Researcher: The target is a nucleoside-diphosphate kinase from the Parcubacteria group.

Target sequence: MNKQVHLERTLVLLKPDAIHRGIVGEILHRFERVGAKMTGLKLLVSERDTAMKHYGEDLARRRGEVVRQRMIAMLTSGSIIAIVFEGVDMVEVARKLVGATEPKNAVPGTIRGDFAHVSYRYADEKGIGIFNLIHASASPEEAEAEIAVWFKQEELVIHNPDYTHYTLREED

Starting minibinder sequence: GDKKKIKKFKKALKKIVKEMKKVRKSGKGVRKKYRELRQEQQKEFSELVEKLETPESRKEAAKAFYKFYQKLYNIARQ

Predicted starting complex, target first:
């Protein structure tokens, strides 16, 4: 009996704080160690229009326009690294690696829990977007929409999904 | 508008799923054809998203594309 396998792409953004903290290599290593396949990677300074598409009106409805504006300002305040990972259930896997959105609540062993400690209360008192290092897409549908916001097709590596003996085993 | 563009995209995706089923049945070049069809529709999806005006439309197109390539992948791996 065959059940549907969810081969997924997900978007990860390393935010300016992660880059300034000098922990890019630590973060990338965590994804590589679980066998996530990288299919796109670029260092950039985000244009405001792109950041506005990423932090859209859905965020404003949930958290308020002030929070949205702070998140856009933070994302455009310095260099970011945009990454596409591919693998089975990769959206959920990436979110597990990243940990809770608020660093003070992120479990030790997750990226946010190991490398950050701030809170929404602290970010609010400073009038800034929270320094939480990294973005990972919340659902497969959002992942595809976000990848289309951040990457042109020619910036992605076009290759067969990785079917290694040690991560995926299909017809090899 | 956005609705018509998404409808046209969904119609094209259904046709390609049918094409992939025929390729699987033939047994010739299944993995290569899967990669080609997925790659072509990734490009079409990316171009479509740039033309869509609302976040809701982009989300709908993304959902359609995700469902499509899940079908394509699962056909190819059988």
């Amino acid at each position: 009996m065959n059940k549907q396998v969810h081969l997924e792409r997900t978007l990860v953004l390393l935010k300016p704080d992660a880059i300034h903290r000098g922990i890019v290599g630590e973060i990338l290593h965590r994804f590589e160690r679980v066998g996530a396949k990288m299919t796109g990677l670029k260092l950039l300074v985000s244009e405001r229009d792109t950041a506005m598409k990423h932090y859209g009106e859905d965020l404003a409805r949930r958290r308020g326009e002030v929070v949205r504006q702070r998140m856009i300002a933070m994302l455009t305040s310095g260099s970011i690294i945009a990454i596409v990972f591919e693998g089975v259930d990769m959206v959920e896997v990436a979110r597990k690696l990243v940990g809770a959105t608020e660093p003070k609540n992120a479990v030790p062993g997750t990226i946010r829990g190991d490398f950050a400690h701030v809170s929404y209360r602290y970010a609010d008192e400073k009038g800034i977007g929270i320094f939480n290092l990294i973005h990972a897409s919340a659902s497969p549908e959002e992942a595809e929409a976000e990848i289309a916001v951040w990457f042109k097709q020619e910036e992605l590596v076009i290759h067969n999904p990785d079917y290694t003996h040690y991560t995926l085993r299909e017809e090899d | 508008g956005d609705k018509k563009k998404i409808k046209k995209f969904k119609k094209a995706l259904k046709k390609i799923v049918k094409e992939m089923k025929k390729v699987r049945k033939s047994g010739k070049g299944v993995r290569k054809k899967y990669r080609e069809l997925r790659q072509e529709q990734q490009k079409e999806f990316s171009e479509l998203v740039e033309k869509l005006e609302t976040p809701e439309s982009r989300k709908e197109a993304a959902k359609a594309f995700y469902k499509f390539y899940q079908k394509l992948y699962n056909i190819a791996r059988q």

Modeller: All structures and outcomes here come from computational prediction rather than measurement, so real binding may differ.

Researcher: Do the binder substitutions Phe45 to Leu in helix 2 and Lys63 to Glu in helix 3 together count as a gain of binding?

Modeller: No, the pair is predicted to lose binding. Phe45 rests against the target's Glu144, which the smaller Leu only grazes. Glu63 still meets the target's Glu141, but now puts negative beside negative. Either could be responsible, and neither is kept.

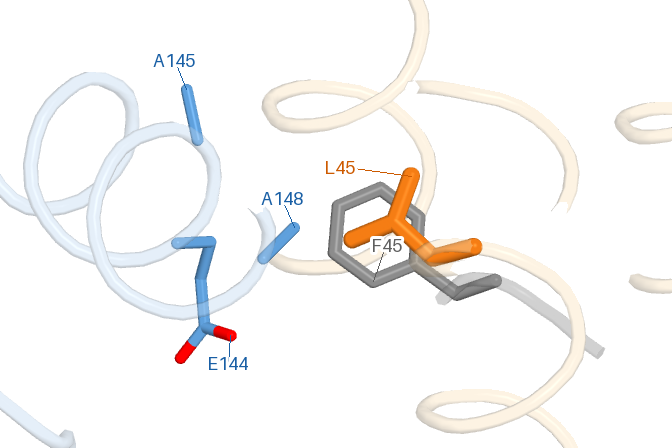
Phe45 to Leu near the target's Glu144, Ala145 and Ala148, with the old side chain gray, the new orange and target residues blue. These views use one predicted model apiece and draw its polar contacts as dashes; the description keeps to bonds found in a majority of the models.

Researcher: Does Val49 to Thr, in helix 2, gain or lose affinity against the best design so far?

Modeller: Neither, by prediction. Thr is about the size of Val and sits against the target's Ala148 just as Val does. A new salt bridge from binder Glu50 to target Lys152 brings no evident benefit. Val stays.

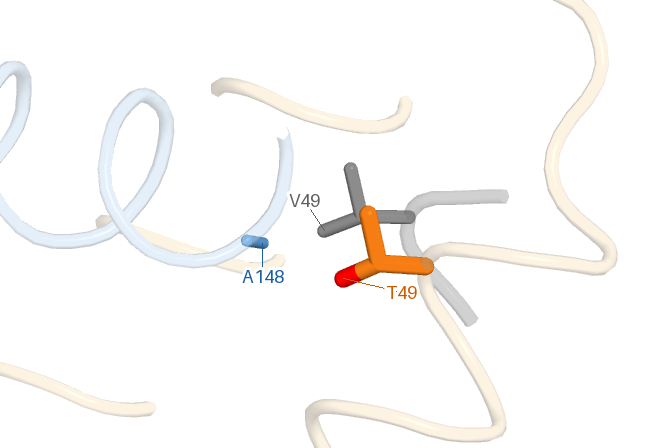
Val49 to Thr beside the target's Ala148.

Researcher: Is Arg35 to Phe, also in helix 2, worth pursuing?

Modeller: Not for binding, which is predicted to stay about the same. Arg only brushes the target's Asn160, while Phe finds a hydrophobic partner in its Ile158. Binder Tyr69 also trades hydrogen bonds to the target's Arg9 backbone and Glu144 for one to Glu86. Arg is retained.

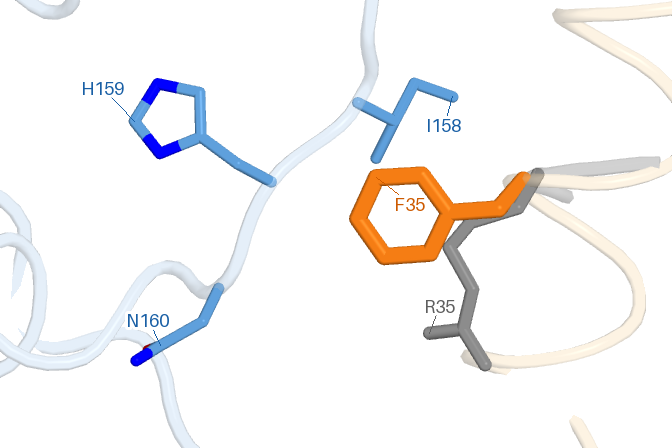
Arg35 to Phe with the target's Ile158, His159 and Asn160.

Researcher: Is Lys43 to Glu in helix 2, with Glu56 to Leu in helix 3, bad news?

Modeller: Yes, predicted binding falls sharply. Glu43 makes fuller contact with the target's Gln153 than Lys does, but Leu56 gives up a salt bridge to the target's Arg61 and finds no lasting partner. That loss is a plausible cause, though the substitutions are not tested separately. Both are dropped.

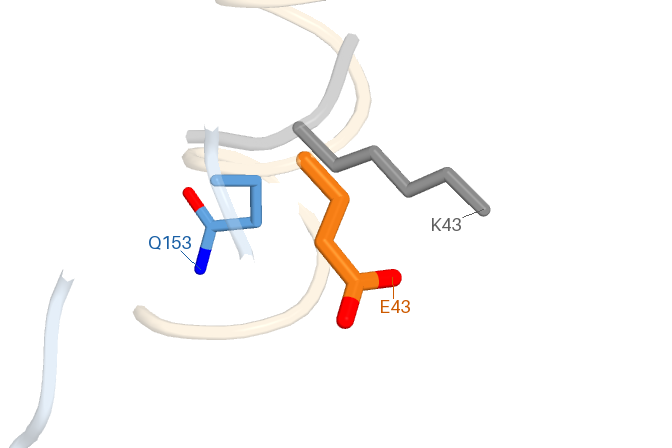
Lys43 to Glu beside the target's Gln153.

Researcher: Should Arg58 to Tyr, in helix 3, go into affinity maturation?

Modeller: No, it seems to undermine binding severely: the prediction cannot place the binder reliably. Arg58 has no persistent target contact to lose, so the contacts leave this unexplained.

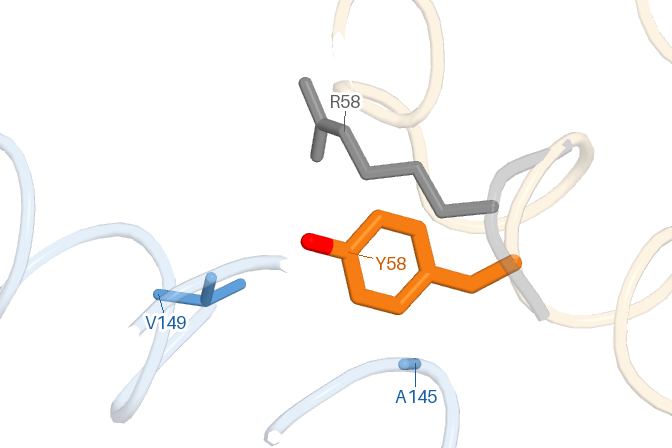
Arg58 to Tyr, laid onto the earlier design's pose, near the target's Ala145 and Val149.

Researcher: Is Gln39 to Met in helix 2, with Tyr73 to Arg in helix 3, a gain-of-binding variant?

Modeller: No, it is predicted to be far worse, with no trustworthy binding position. In the starting design, Gln39 touches the target's Ile158, while Tyr73 lies against its Val5 and Leu7 and hydrogen-bonds to Glu170. Charged Arg may suit that hydrophobic patch poorly, but Met could also be at fault.

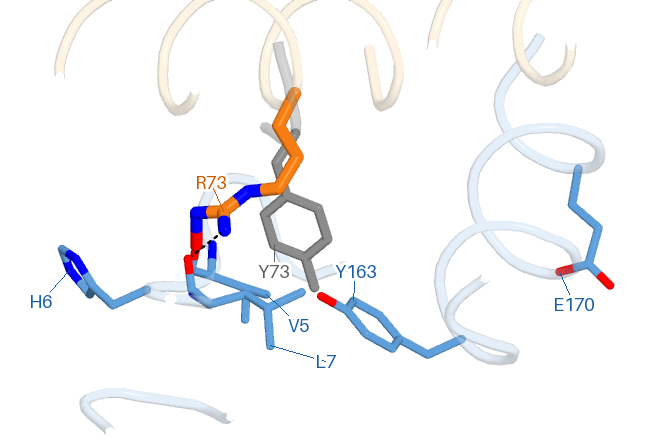
Tyr73 to Arg with the target's Val5, His6, Leu7, Tyr163 and Glu170.

Researcher: Does Gln39 to Asn alone gain or lose affinity?

Modeller: It loses predicted affinity. Asn keeps the amide but is one carbon shorter, and only skims the target's Ile158 and Gln153. Reach may matter here, although binder Tyr69 also rearranges its hydrogen bonds. Gln stays.

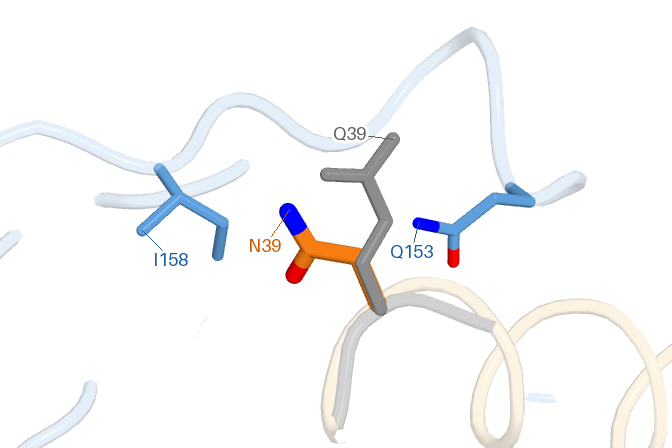
Gln39 to Asn with the target's Gln153 and Ile158.

Researcher: Is Arg35 to Gln worth pursuing?

Modeller: No, it is expected to bind worse. Both side chains make only glancing contact with the target's Asn160, while binder Tyr69 loses its hold on the target's Glu144. Lost charge alone is an unlikely explanation, since uncharged Phe is tolerated here. The cause remains unclear.

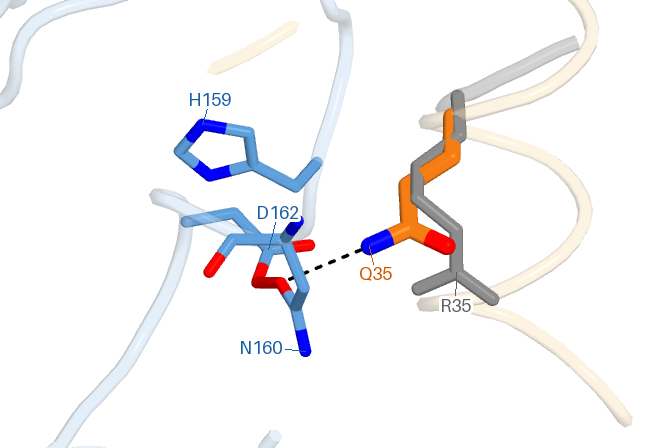
Arg35 to Gln with the target's His159, Asn160 and Asp162.

Researcher: Is Tyr73 to Trp bad news?

Modeller: Yes, very bad in the prediction. Trp still meets the target's Val5 and Leu7 but loses contact with Glu170, hydrogen bond included. Nearby, binder Tyr69 loses its bonds to the target's Arg9 backbone and Glu144. The double ring may be too bulky for this spot, so the starting design remains the best so far.

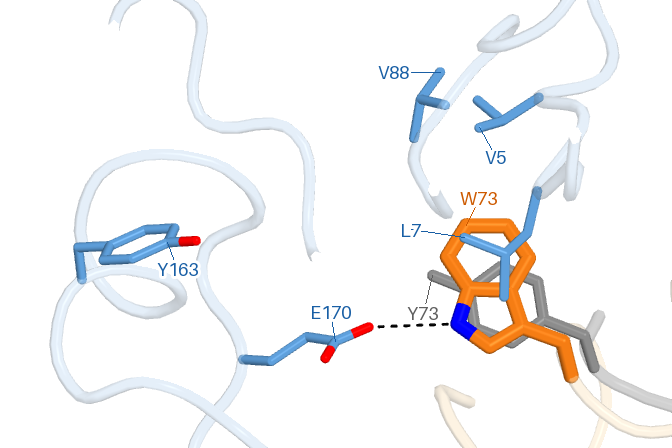
Tyr73 to Trp with the target's Val5, Leu7, Val88, Tyr163 and Glu170.

Researcher: Should Val49 to Phe go into affinity maturation?

Modeller: Yes, it is predicted to boost binding. Val reaches only the target's Ala148, whereas Phe covers Ala145, Ala148 and Val149. These small hydrophobic residues on a target helix probably leave room for a broad ring that Val and Thr cannot match. Binder Arg35 and Gln42 also gain hydrogen bonds to the target's Asn160 and Arg9, respectively. This becomes the best design so far.

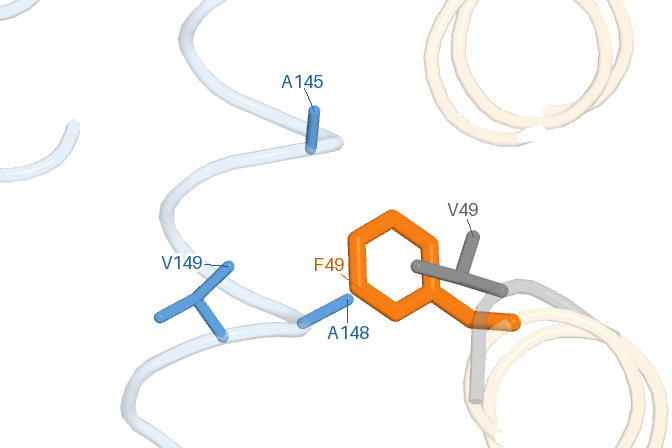
Val49 to Phe with the target's Ala145, Ala148 and Val149.

Researcher: Is Pro55 to Glu, in helix 3, a gain-of-binding substitution?

Modeller: Yes, it gains predicted binding. Pro has no lasting target contact. Glu settles against the target's loop residue Gly56 and neighbouring Glu57, and hydrogen-bonds to the backbone of Glu57 and Asp58. Backbone NH groups make good partners for a carboxylate, which may outweigh repulsion from the Glu57 side chain. Glu55 is carried forward with Phe49.

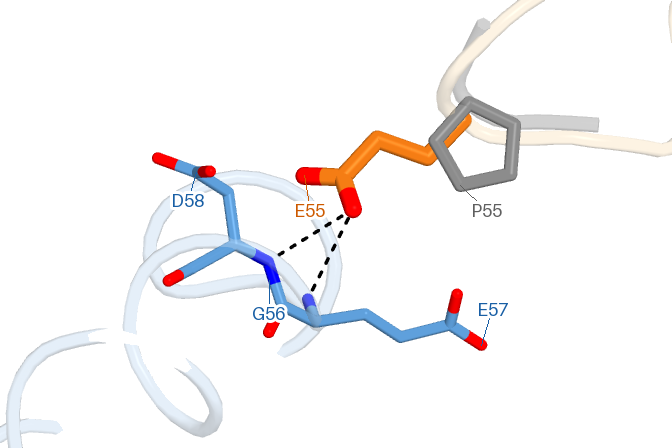
Pro55 to Glu with the target's Gly56, Glu57 and Asp58.

Researcher: Does Arg31 to Lys in helix 2, with Glu55 to Asp, gain or lose affinity?

Modeller: The pair loses affinity in the prediction. Lys31 swaps faint contacts with the target's Asn160, Glu171 and Asp172 for firmer ones with Pro161 and Thr164. Asp55 loses the backbone hydrogen bonds and hardly reaches the target's Glu57. Asp may be too short, though Lys could contribute. Neither is kept.

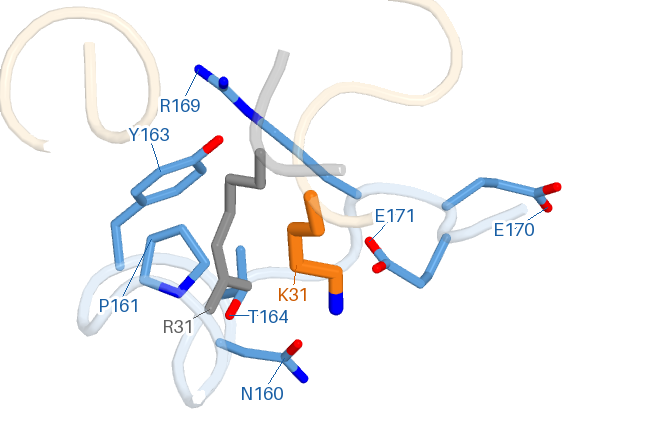
Arg31 to Lys with the target's Asn160, Pro161, Thr164 and Glu171, among others.

Researcher: Is Tyr66 to Met, in helix 3, worth pursuing?

Modeller: Not for binding; the prediction is about unchanged. Tyr lies against the target's Glu8, Pro140 and Glu141. Flexible Met keeps Pro140 and touches Glu144 instead of the other two, suggesting a ring is not essential. Tyr stays.

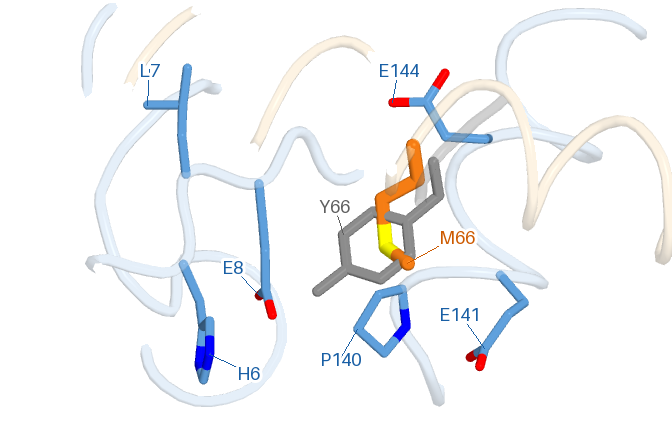
Tyr66 to Met with the target's Glu8, Pro140, Glu141 and Glu144, among others.

Researcher: Is Tyr69 to Lys, in helix 3, bad news?

Modeller: Yes, predicted binding weakens. Tyr hydrogen-bonds to the target's Glu144 and Arg9 backbone. Lys forms a salt bridge with Glu144, but brings its positive charge near Arg9, which may cost more than the bridge earns.

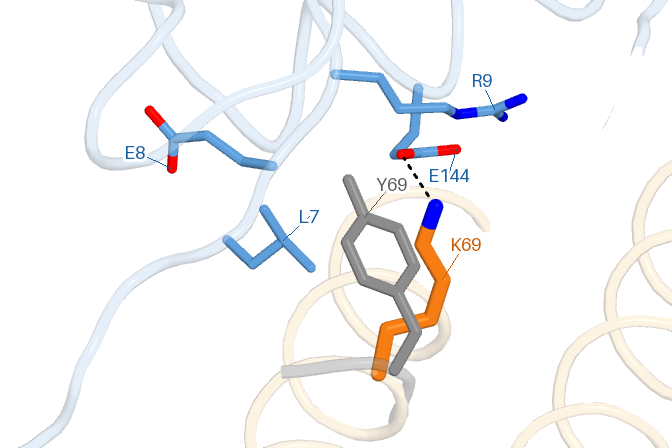
Tyr69 to Lys with the target's Leu7, Glu8, Arg9 and Glu144.

Researcher: Should Tyr69 to Phe go into affinity maturation?

Modeller: It is optional, as predicted binding seems unaffected. Without the hydroxyl, the hydrogen bonds vanish and the ring lies along the target's strand at Leu7, Glu8 and Arg9. Those bonds appear dispensable, or the new packing compensates. Tyr is retained.

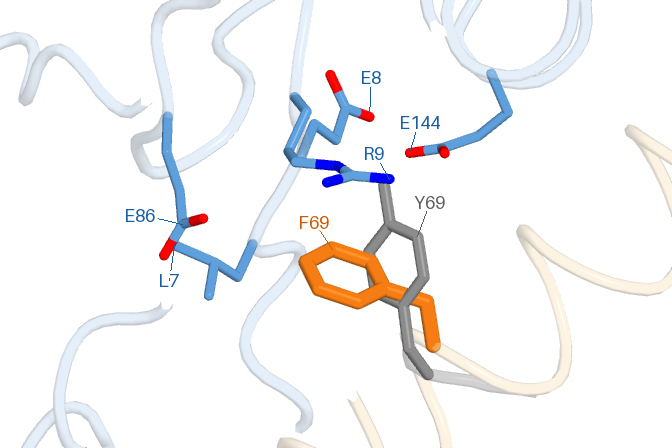
Tyr69 to Phe with the target's Leu7, Glu8, Arg9, Glu86 and Glu144.

Researcher: Is Gln70 to Trp, in helix 3, a gain-of-binding substitution?

Modeller: No, it is predicted to be neutral. Trp trades a hydrogen bond to the target's His6 for broader contact across Gln4, His6 and Leu7, while binder Gln42 loses its bond to the target's Arg9. Gains and losses may cancel, and Gln stays.

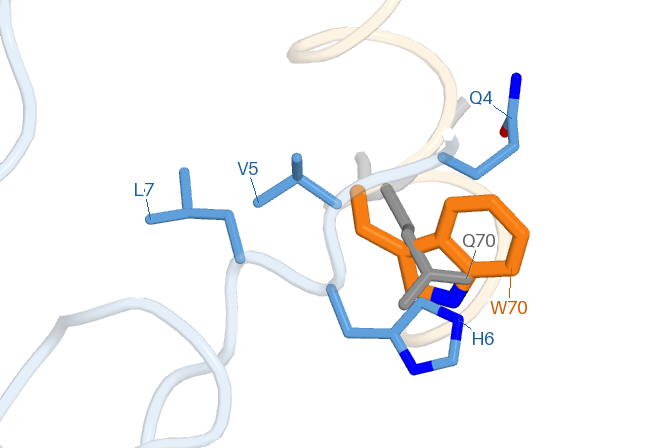
Gln70 to Trp with the target's Gln4, Val5, His6 and Leu7.

Researcher: Does Tyr69 to Ser, with Tyr73 to His, gain or lose affinity?

Modeller: The pair gains predicted affinity and is kept. Ser69 has no persistent target contact, and His73 keeps the target's Leu7 but lets go of Val5. Binder Phe45 gains contact with the target's Glu144, and Tyr66 a hydrogen bond to its Glu8. Smaller side chains might let the helices settle better, but both gains also appear in the neutral Phe69 variant, so contacts do not really explain this. Neither substitution can be credited alone.

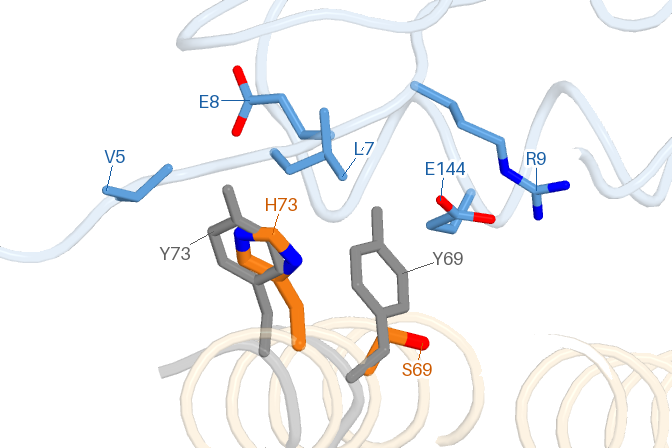
Tyr69 to Ser and Tyr73 to His with the target's Val5, Leu7, Glu8, Arg9 and Glu144.

Researcher: Which design is best overall?

Modeller: The one combining Val49 to Phe, Pro55 to Glu, Tyr69 to Ser and Tyr73 to His. It is predicted to bind far better than the start, with a confidently modelled interface.

Final sequence: GDKKKIKKFKKALKKIVKEMKKVRKSGKGVRKKYRELRQEQQKEFSELFEKLETEESRKEAAKAFYKFSQKLHNIARQ

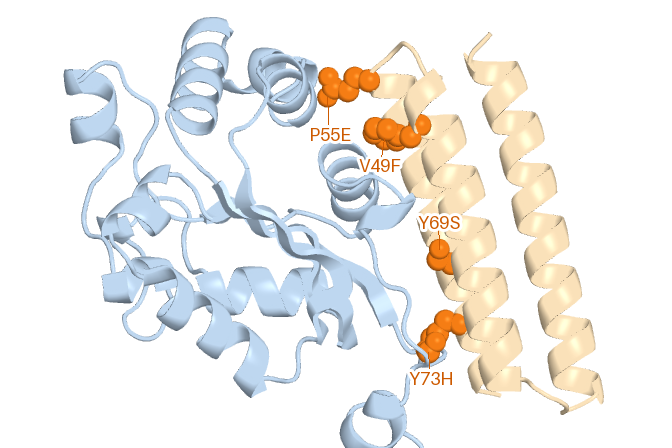
The final complex, with the target pale blue, the binder pale orange and side chains that differ from the start as orange spheres.

Researcher: What does this target want from a binder?

Modeller: The predictions favor a large hydrophobic ring at binder position 49, over the target's Ala145, Ala148 and Val149, and Glu at 55, reaching the backbone of its Glu57 and Asp58. Around these, the best design sets Phe45, Ala62 and Phe65 against the target's Glu144, and Tyr66, for which Met also serves, against its Pro140. Binder Arg38 forms a salt bridge with target Glu86, Gln39 reaches Ile158, and Gln42 and Gln70 hydrogen-bond to Arg9 and the Leu7 backbone, respectively. Near that strand, Ser69 and His73 are favored as a pair.

The predictions argue against Trp at 73, Tyr at 58, Lys at 69, Asn at 39 and Gln at 35. With less certainty, since they come only in pairs, they also disfavor Leu at 45, Asp at 55, Leu at 56, Glu at 63 and Arg at 73.